# Mutating a minibinder against a bacterial toxin

Our target was a bacterial toxin, or possibly one domain of it: MKTYSWDTKKNETLKKLRGISFEEIVYYLSAGHLMDVIDNNKYPDQSIFVIEMNKYIYLVPFKETENQITLITIFKSRKATKKYLKSRK

We began with this 93-residue minibinder: QDPNVTVSAEAEIDKSGKTIKLFITYTYEYKSEKAFEKAKKNLDKIINKIANDPRMIELAKKAGSVDVEIKLTVKGKIKIETKINREYYKKKQ

Co-folded model of the target and the binder:
Amino acid sequence: MKTYSWDTKKNETLKKLRGISFEEIVYYLSAGHLMDVIDNNKYPDQSIFVIEMNKYIYLVPFKETENQITLITIFKSRKATKKYLKSRK
Amino acid sequence: QDPNVTVSAEAEIDKSGKTIKLFITYTYEYKSEKAFEKAKKNLDKIINKIANDPRMIELAKKAGSVDVEIKLTVKGKIKIETKINREYYKKKQ
């Protein structure tokens, strides 16, 4: 069982400015909305969850240790939406 | 003084596959007993901020179960531990 964690100040910023939270990300991961896990070319110690939420793809960079996943941020990606949801059509 | 706040979350899918149980723990680490005692006087505000968060209320509707634990600690020792249960979130809908 993996434990998720995050920066509380970052989460408050995401809630306020973008209307989304890391708690919601944990829910969608558990609900089977994970489409892919890809490498983060800019930050080699990070990977990216590719998550379908409400007809869009959200990218969630994360770091992983043995038993803990640290969620870094959340952003919607129009490019990834076309890639992952177009391929399903 | 402002505490160091950490959050951890776990999720379980029940055996039926219909319900996702979310377990979220907020840990408020205070630097001193004096800082903790000041925060203790405002414990209801800490609890209510989490319980009345619209994102948490919507999440409780979707998940079927959201259990929240709040820990106030000093030097790693738990001073207060309290819970916000599933029934509390449903009544806020």

The site had two parts. Binder strand 1 ran alongside the toxin's N-terminal stretch, from Met1 to Thr8. Binder strand 2 and helix 2 faced a largely helical surface bearing toxin Lys15, Glu23, Tyr27 and Tyr28. All structures and binding changes here were computational predictions, not experimental observations. Each design was made from, and compared with, the best so far, the incumbent.

## 1. Leu22Gly

Leu22Gly greatly reduced predicted binding. Leu22, on binder strand 2, had rested against toxin Tyr27; with glycine, the binder could not be placed reliably. Removing the side chain probably cost both hydrophobic contact and strand stability.

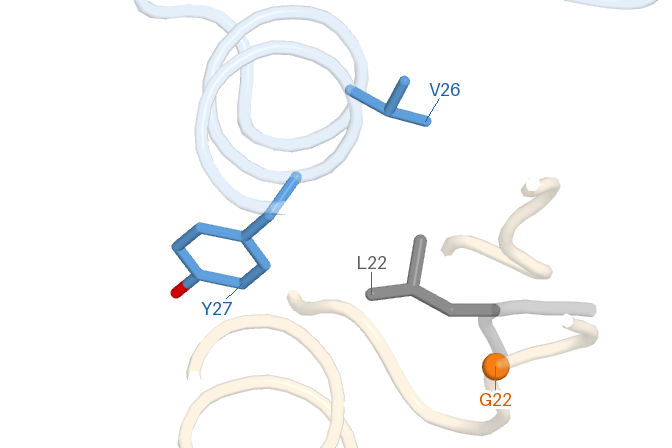
Leu22Gly laid onto the earlier pose, with the old side chain gray, the new residue orange, and toxin Val26 and Tyr27 blue. The close-ups each come from a single predicted structure, whose polar contacts are dashed; the discussion ignores those that don't recur across predictions.

## 2. Val7Leu/Ala63Phe

With Val7Leu/Ala63Phe, predicted affinity decreased sharply. Binder Val7, on strand 1, had touched toxin Trp6 and Thr8, and Ala63, on helix 2, toxin Tyr27. No dependable complex emerged. Either larger side chain could have crowded the interface.

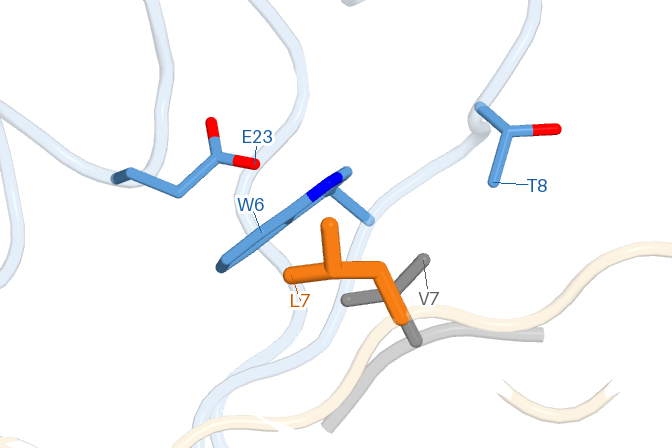
Val7Leu laid onto the earlier pose, near toxin Trp6, Thr8 and Glu23.

## 3. Glu10Lys

Glu10Lys improved predicted binding and became the incumbent. This strand 1 position kept its contact with toxin Met1 but gave up toxin Thr3, hydrogen bond included. Binder Val7 gained toxin Ser5, while binder Ala9 lost toxin Val26. The charge reversal may have helped, but these contacts did not explain the gain.

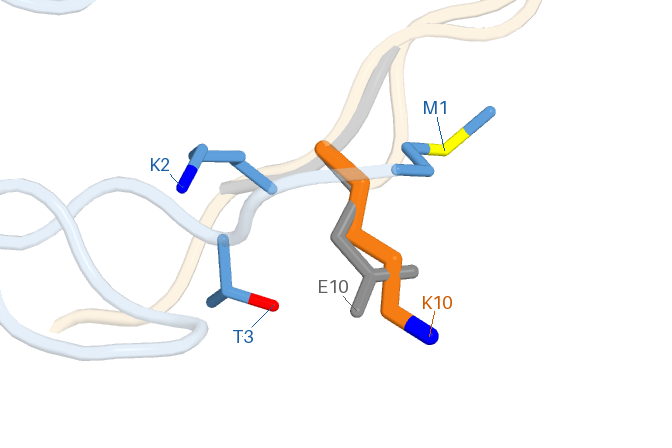
Glu10Lys beside toxin Met1, Lys2 and Thr3.

## 4. Lys10Leu/Ala11Trp

Lys10Leu/Ala11Trp left predicted binding essentially unchanged. On strand 1, leucine touched toxin Met1 as lysine had. Ala11 had only grazed the toxin, whereas tryptophan reached its Met1, Tyr4, Val26, Leu29 and Ser30. Binder Ile20, however, lost toxin Tyr27. Gains and losses may have cancelled, and neither mutation was kept.

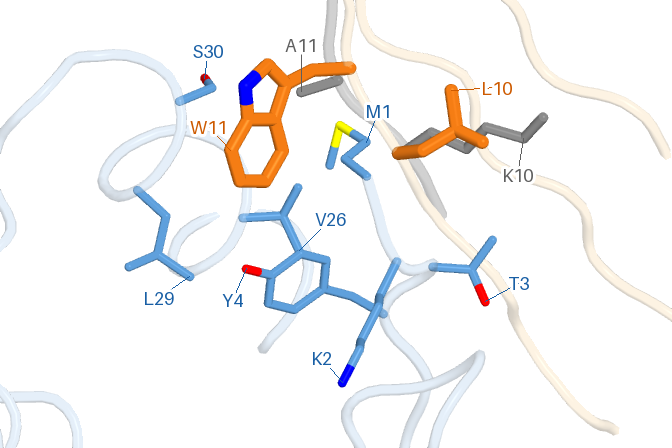
Lys10Leu/Ala11Trp with toxin Met1, Tyr4, Val26, Leu29 and Ser30.

## 5. Ala9Leu/Arg55Val

Ala9Leu/Arg55Val brought a large decrease in predicted affinity. On strand 1, Leu9 kept the backbone hydrogen bond to toxin Tyr4 and added contact with toxin Glu23 and Val26. On helix 2, Arg55 had hydrogen-bonded to the backbone of toxin Gly19 and formed a salt bridge with toxin Glu24. Valine could do neither, a plausible cause, although crowding by leucine could also have contributed.

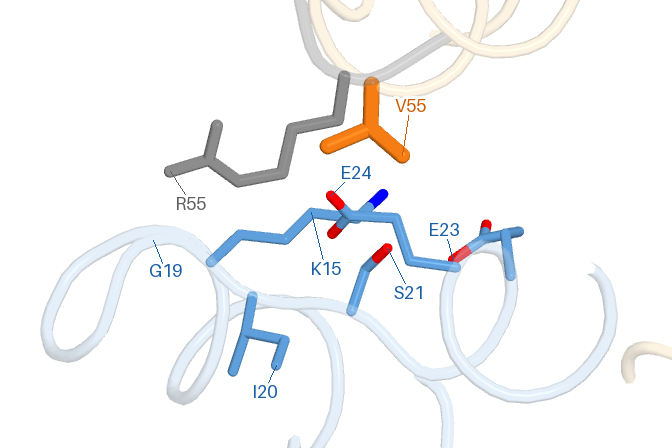
Arg55Val among toxin Lys15, Gly19, Ser21 and Glu24.

## 6. Met56Gln

Predicted binding was reduced by Met56Gln. Methionine, on binder helix 2, had lain against toxin Glu23, and glutamine hydrogen-bonded to it instead. The new bond may not have repaid the cost of taking an amide out of water and losing nonpolar packing.

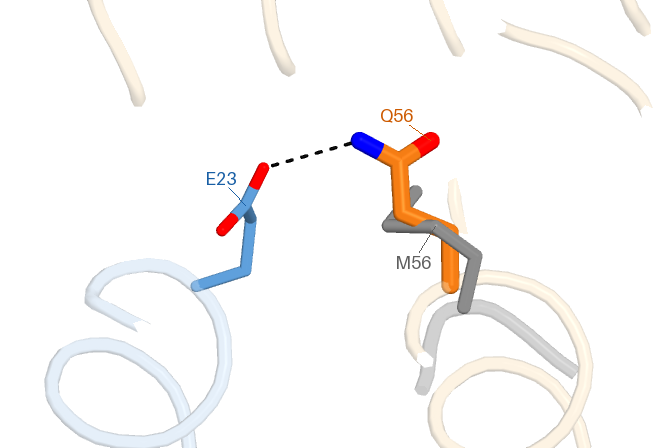
Met56Gln next to toxin Glu23.

## 7. Ala9Tyr/Lys62Tyr

Ala9Tyr/Lys62Tyr strongly reduced predicted binding and yielded no trustworthy arrangement of the chains. Binder Ala9 had paired with the backbone of toxin Tyr4 and touched toxin Trp6; binder Lys62, on helix 2, had contacted toxin Tyr27 and Tyr28. A ring may not have fitted at position 9, but neither mutation was tested alone.

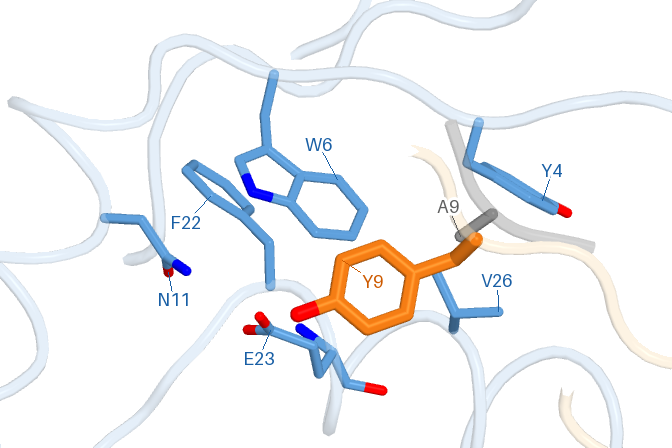
Ala9Tyr laid onto the earlier pose, among toxin Tyr4, Trp6, Phe22, Glu23 and Val26.

## 8. Ala63Val

Predicted affinity decreased steeply with Ala63Val. Valine still met toxin Tyr27, and binder Ile13 even gained toxin Ser30, so the contacts offered little explanation. Valine's branched side chain suits helices less well than alanine's and may have been too bulky here.

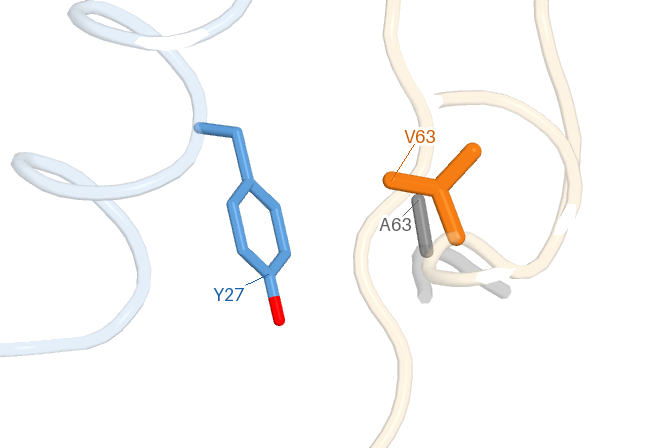
Ala63Val against toxin Tyr27.

## 9. Lys62Phe

After Lys62Phe, predicted binding was about the same, and the incumbent stayed. Phenylalanine preserved the contact with toxin Tyr27 but lost the hydrogen bond to toxin Tyr28. That bond was apparently dispensable, or the ring made up for it.

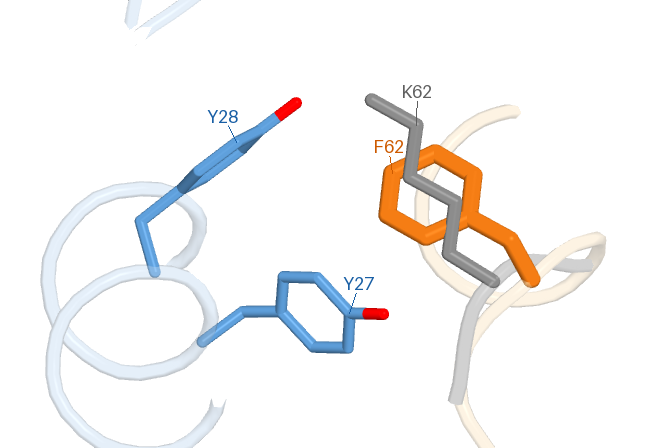
Lys62Phe with toxin Tyr27 and Tyr28.

## 10. Glu12Asp

Glu12Asp left predicted affinity effectively unchanged and was not kept. Binder Glu12, on strand 1, had touched toxin Met1, while the shorter aspartate made no lasting contact with the toxin. The Met1 contact therefore seemed to contribute little.

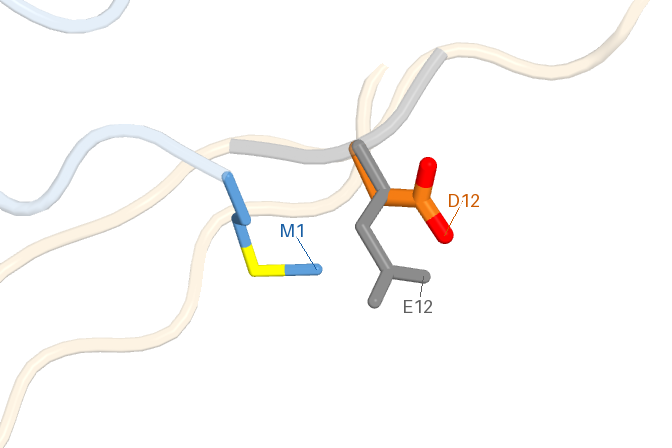
Glu12Asp near toxin Met1.

## 11. Ala11Gln

Ala11Gln reduced predicted binding. Alanine had just brushed toxin Met1, Val26 and Ser30; glutamine lay against Ser30 and hydrogen-bonded to it. A polar amide may have been a poor match for this partly hydrophobic patch.

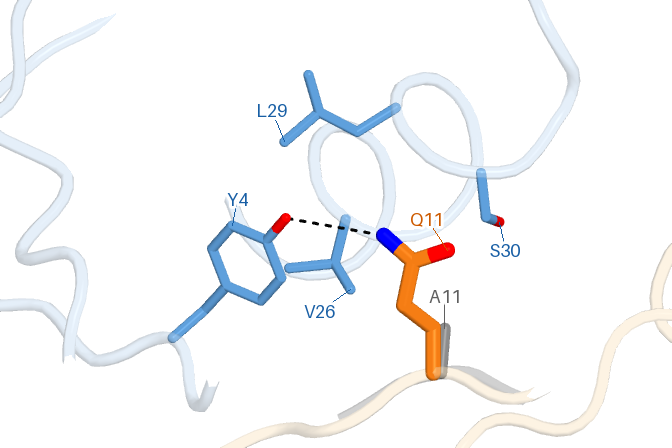
Ala11Gln facing toxin Tyr4, Val26, Leu29 and Ser30.

## 12. Met56Arg/Leu59His

With Met56Arg/Leu59His, predicted binding was greatly reduced. Both original helix 2 residues had covered toxin Glu23, and Leu59 also toxin Tyr27. Neither replacement held a contact, the binder shifted, and its Lys62 and Ala63 lost their packing against Tyr27. This helix face seemed to need nonpolar side chains, even opposite an acidic residue.

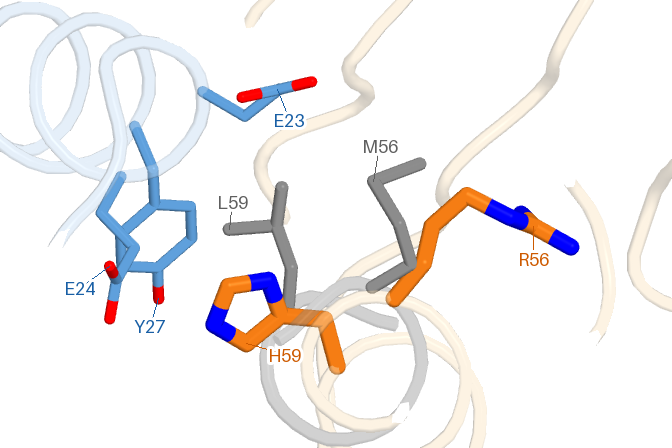
Met56Arg/Leu59His with toxin Glu23, Glu24 and Tyr27.

## 13. Ala11Ile/Ile13Gln

Ala11Ile/Ile13Gln decreased predicted affinity. Both strand 1 positions had made only glancing contact. Now Ile11 met toxin Val26 and Ser30, and Gln13 hydrogen-bonded to that serine's backbone. These added contacts did not account for the decrease, and either mutation could have been responsible.

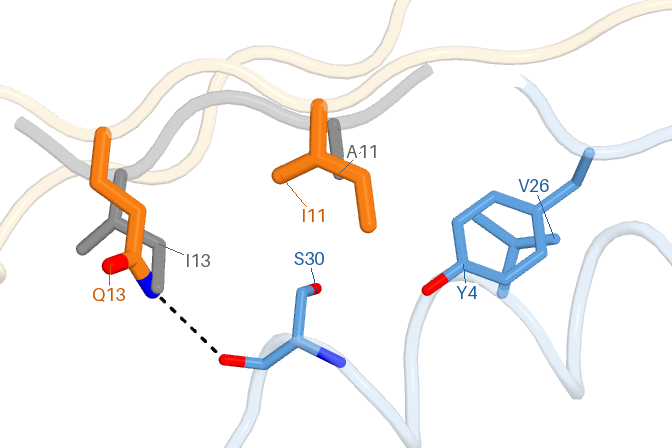
Ala11Ile/Ile13Gln beside toxin Tyr4, Val26 and Ser30.

## 14. Leu59Phe

Leu59Phe reduced predicted binding by a wide margin. Binder Leu59 had fitted against toxin Glu23 and Tyr27, but with phenylalanine the binder's placement became uncertain. Hydrophobicity alone was apparently insufficient; size and shape probably mattered too.

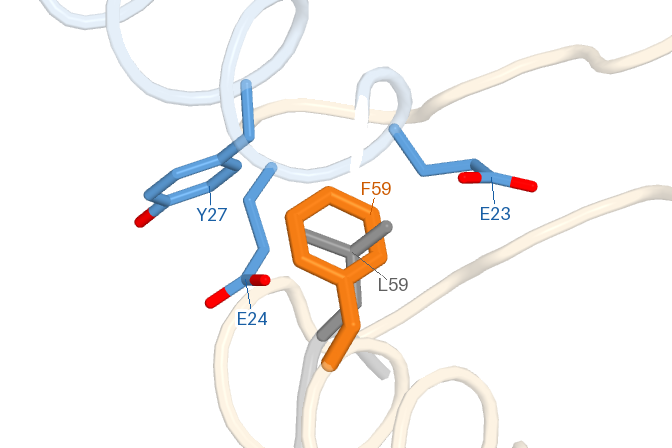
Leu59Phe with toxin Glu23, Glu24 and Tyr27.

## 15. Ile20Pro/Leu22Ile

Predicted affinity increased with Ile20Pro/Leu22Ile, and both mutations joined Glu10Lys in the incumbent. Ile20, in a binder loop, had touched toxin Tyr27, Ser30 and Ala31. Proline retained only Ser30, while binder Ile22 stayed against Tyr27.

The binder also shifted. Its Ala11 gained a backbone hydrogen bond with toxin Tyr4, its Val7 backbone bonded to toxin Thr8, and its Lys10 reached toxin Thr3. In exchange, binder Val5 left toxin Thr8, and Val7 left toxin Ser5 and Trp6. The new strand pairing may have produced the gain, though neither mutation could be credited alone.

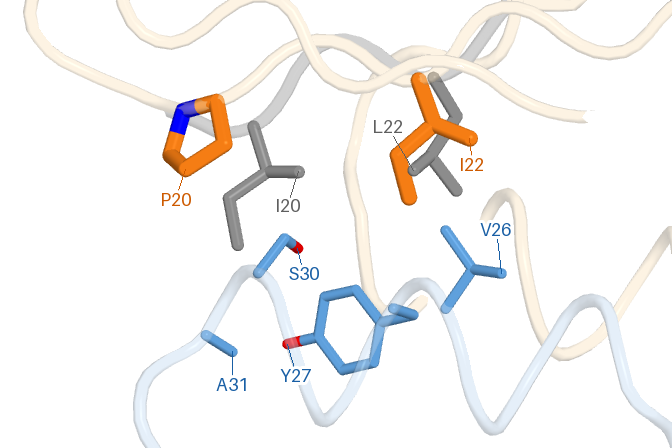
Ile20Pro/Leu22Ile near toxin Val26, Tyr27, Ser30 and Ala31.

## 16. Pro20Leu/Ala63Val

Pro20Leu/Ala63Val sharply decreased predicted affinity. Binder position 20 traded toxin Ser30 for Val26, and Val63 still touched toxin Tyr27. The binder moved, breaking hydrogen bonds from its Val7 to toxin Thr8 and its Glu12 to toxin Thr3. Ala63Val had been very costly alone, so the loss need not have come from removing proline.

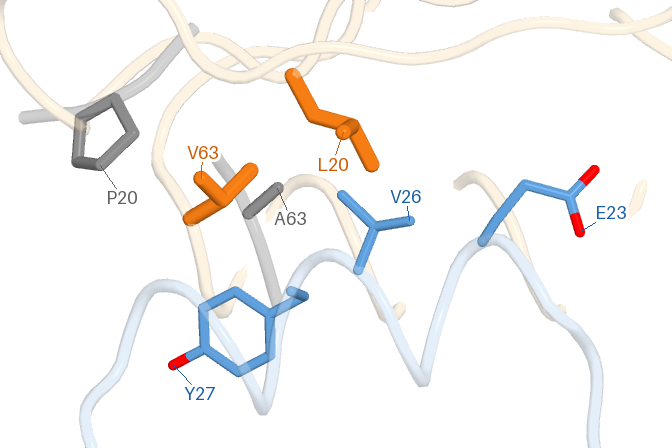
Pro20Leu/Ala63Val with the old binder laid onto the new pose, near toxin Glu23, Val26 and Tyr27.

## The final design

The best design was design 15, carrying Glu10Lys/Ile20Pro/Leu22Ile, with predicted binding greatly improved over the start and a confidently modelled interface.

Its sequence was: QDPNVTVSAKAEIDKSGKTPKIFITYTYEYKSEKAFEKAKKNLDKIINKIANDPRMIELAKKAGSVDVEIKLTVKGKIKIETKINREYYKKKQ

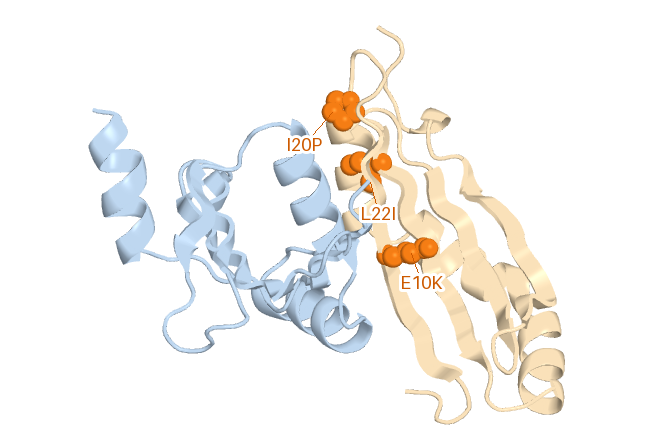
The whole final complex, with the toxin pale blue, the binder pale orange, and side chains that differ from the start as orange spheres.

So what did this toxin want? Along its N-terminal stretch, the predictions favored backbone pairing with binder strand 1, finally through Ala11 to toxin Tyr4, supported by Val7 and a small Ala9. Lysine was preferred to glutamate at binder position 10, and Pro20 with Ile22 was favored as a pair.

Over toxin Glu23 and Tyr27, the predictions favored closely fitting nonpolar binder residues: an aliphatic side chain at 22, methionine at 56, leucine at 59 and alanine at 63. Beside them, the best design kept salt bridges from binder Asp53 and Arg55 to toxin Lys15 and Glu24, respectively. Binder positions 12 and 62 each tolerated a substitution in the earlier pose.

The predictions disfavored glycine at binder position 22, extra bulk at 59 or 63, and glutamine at 11 or 56, even though each glutamine added a hydrogen bond.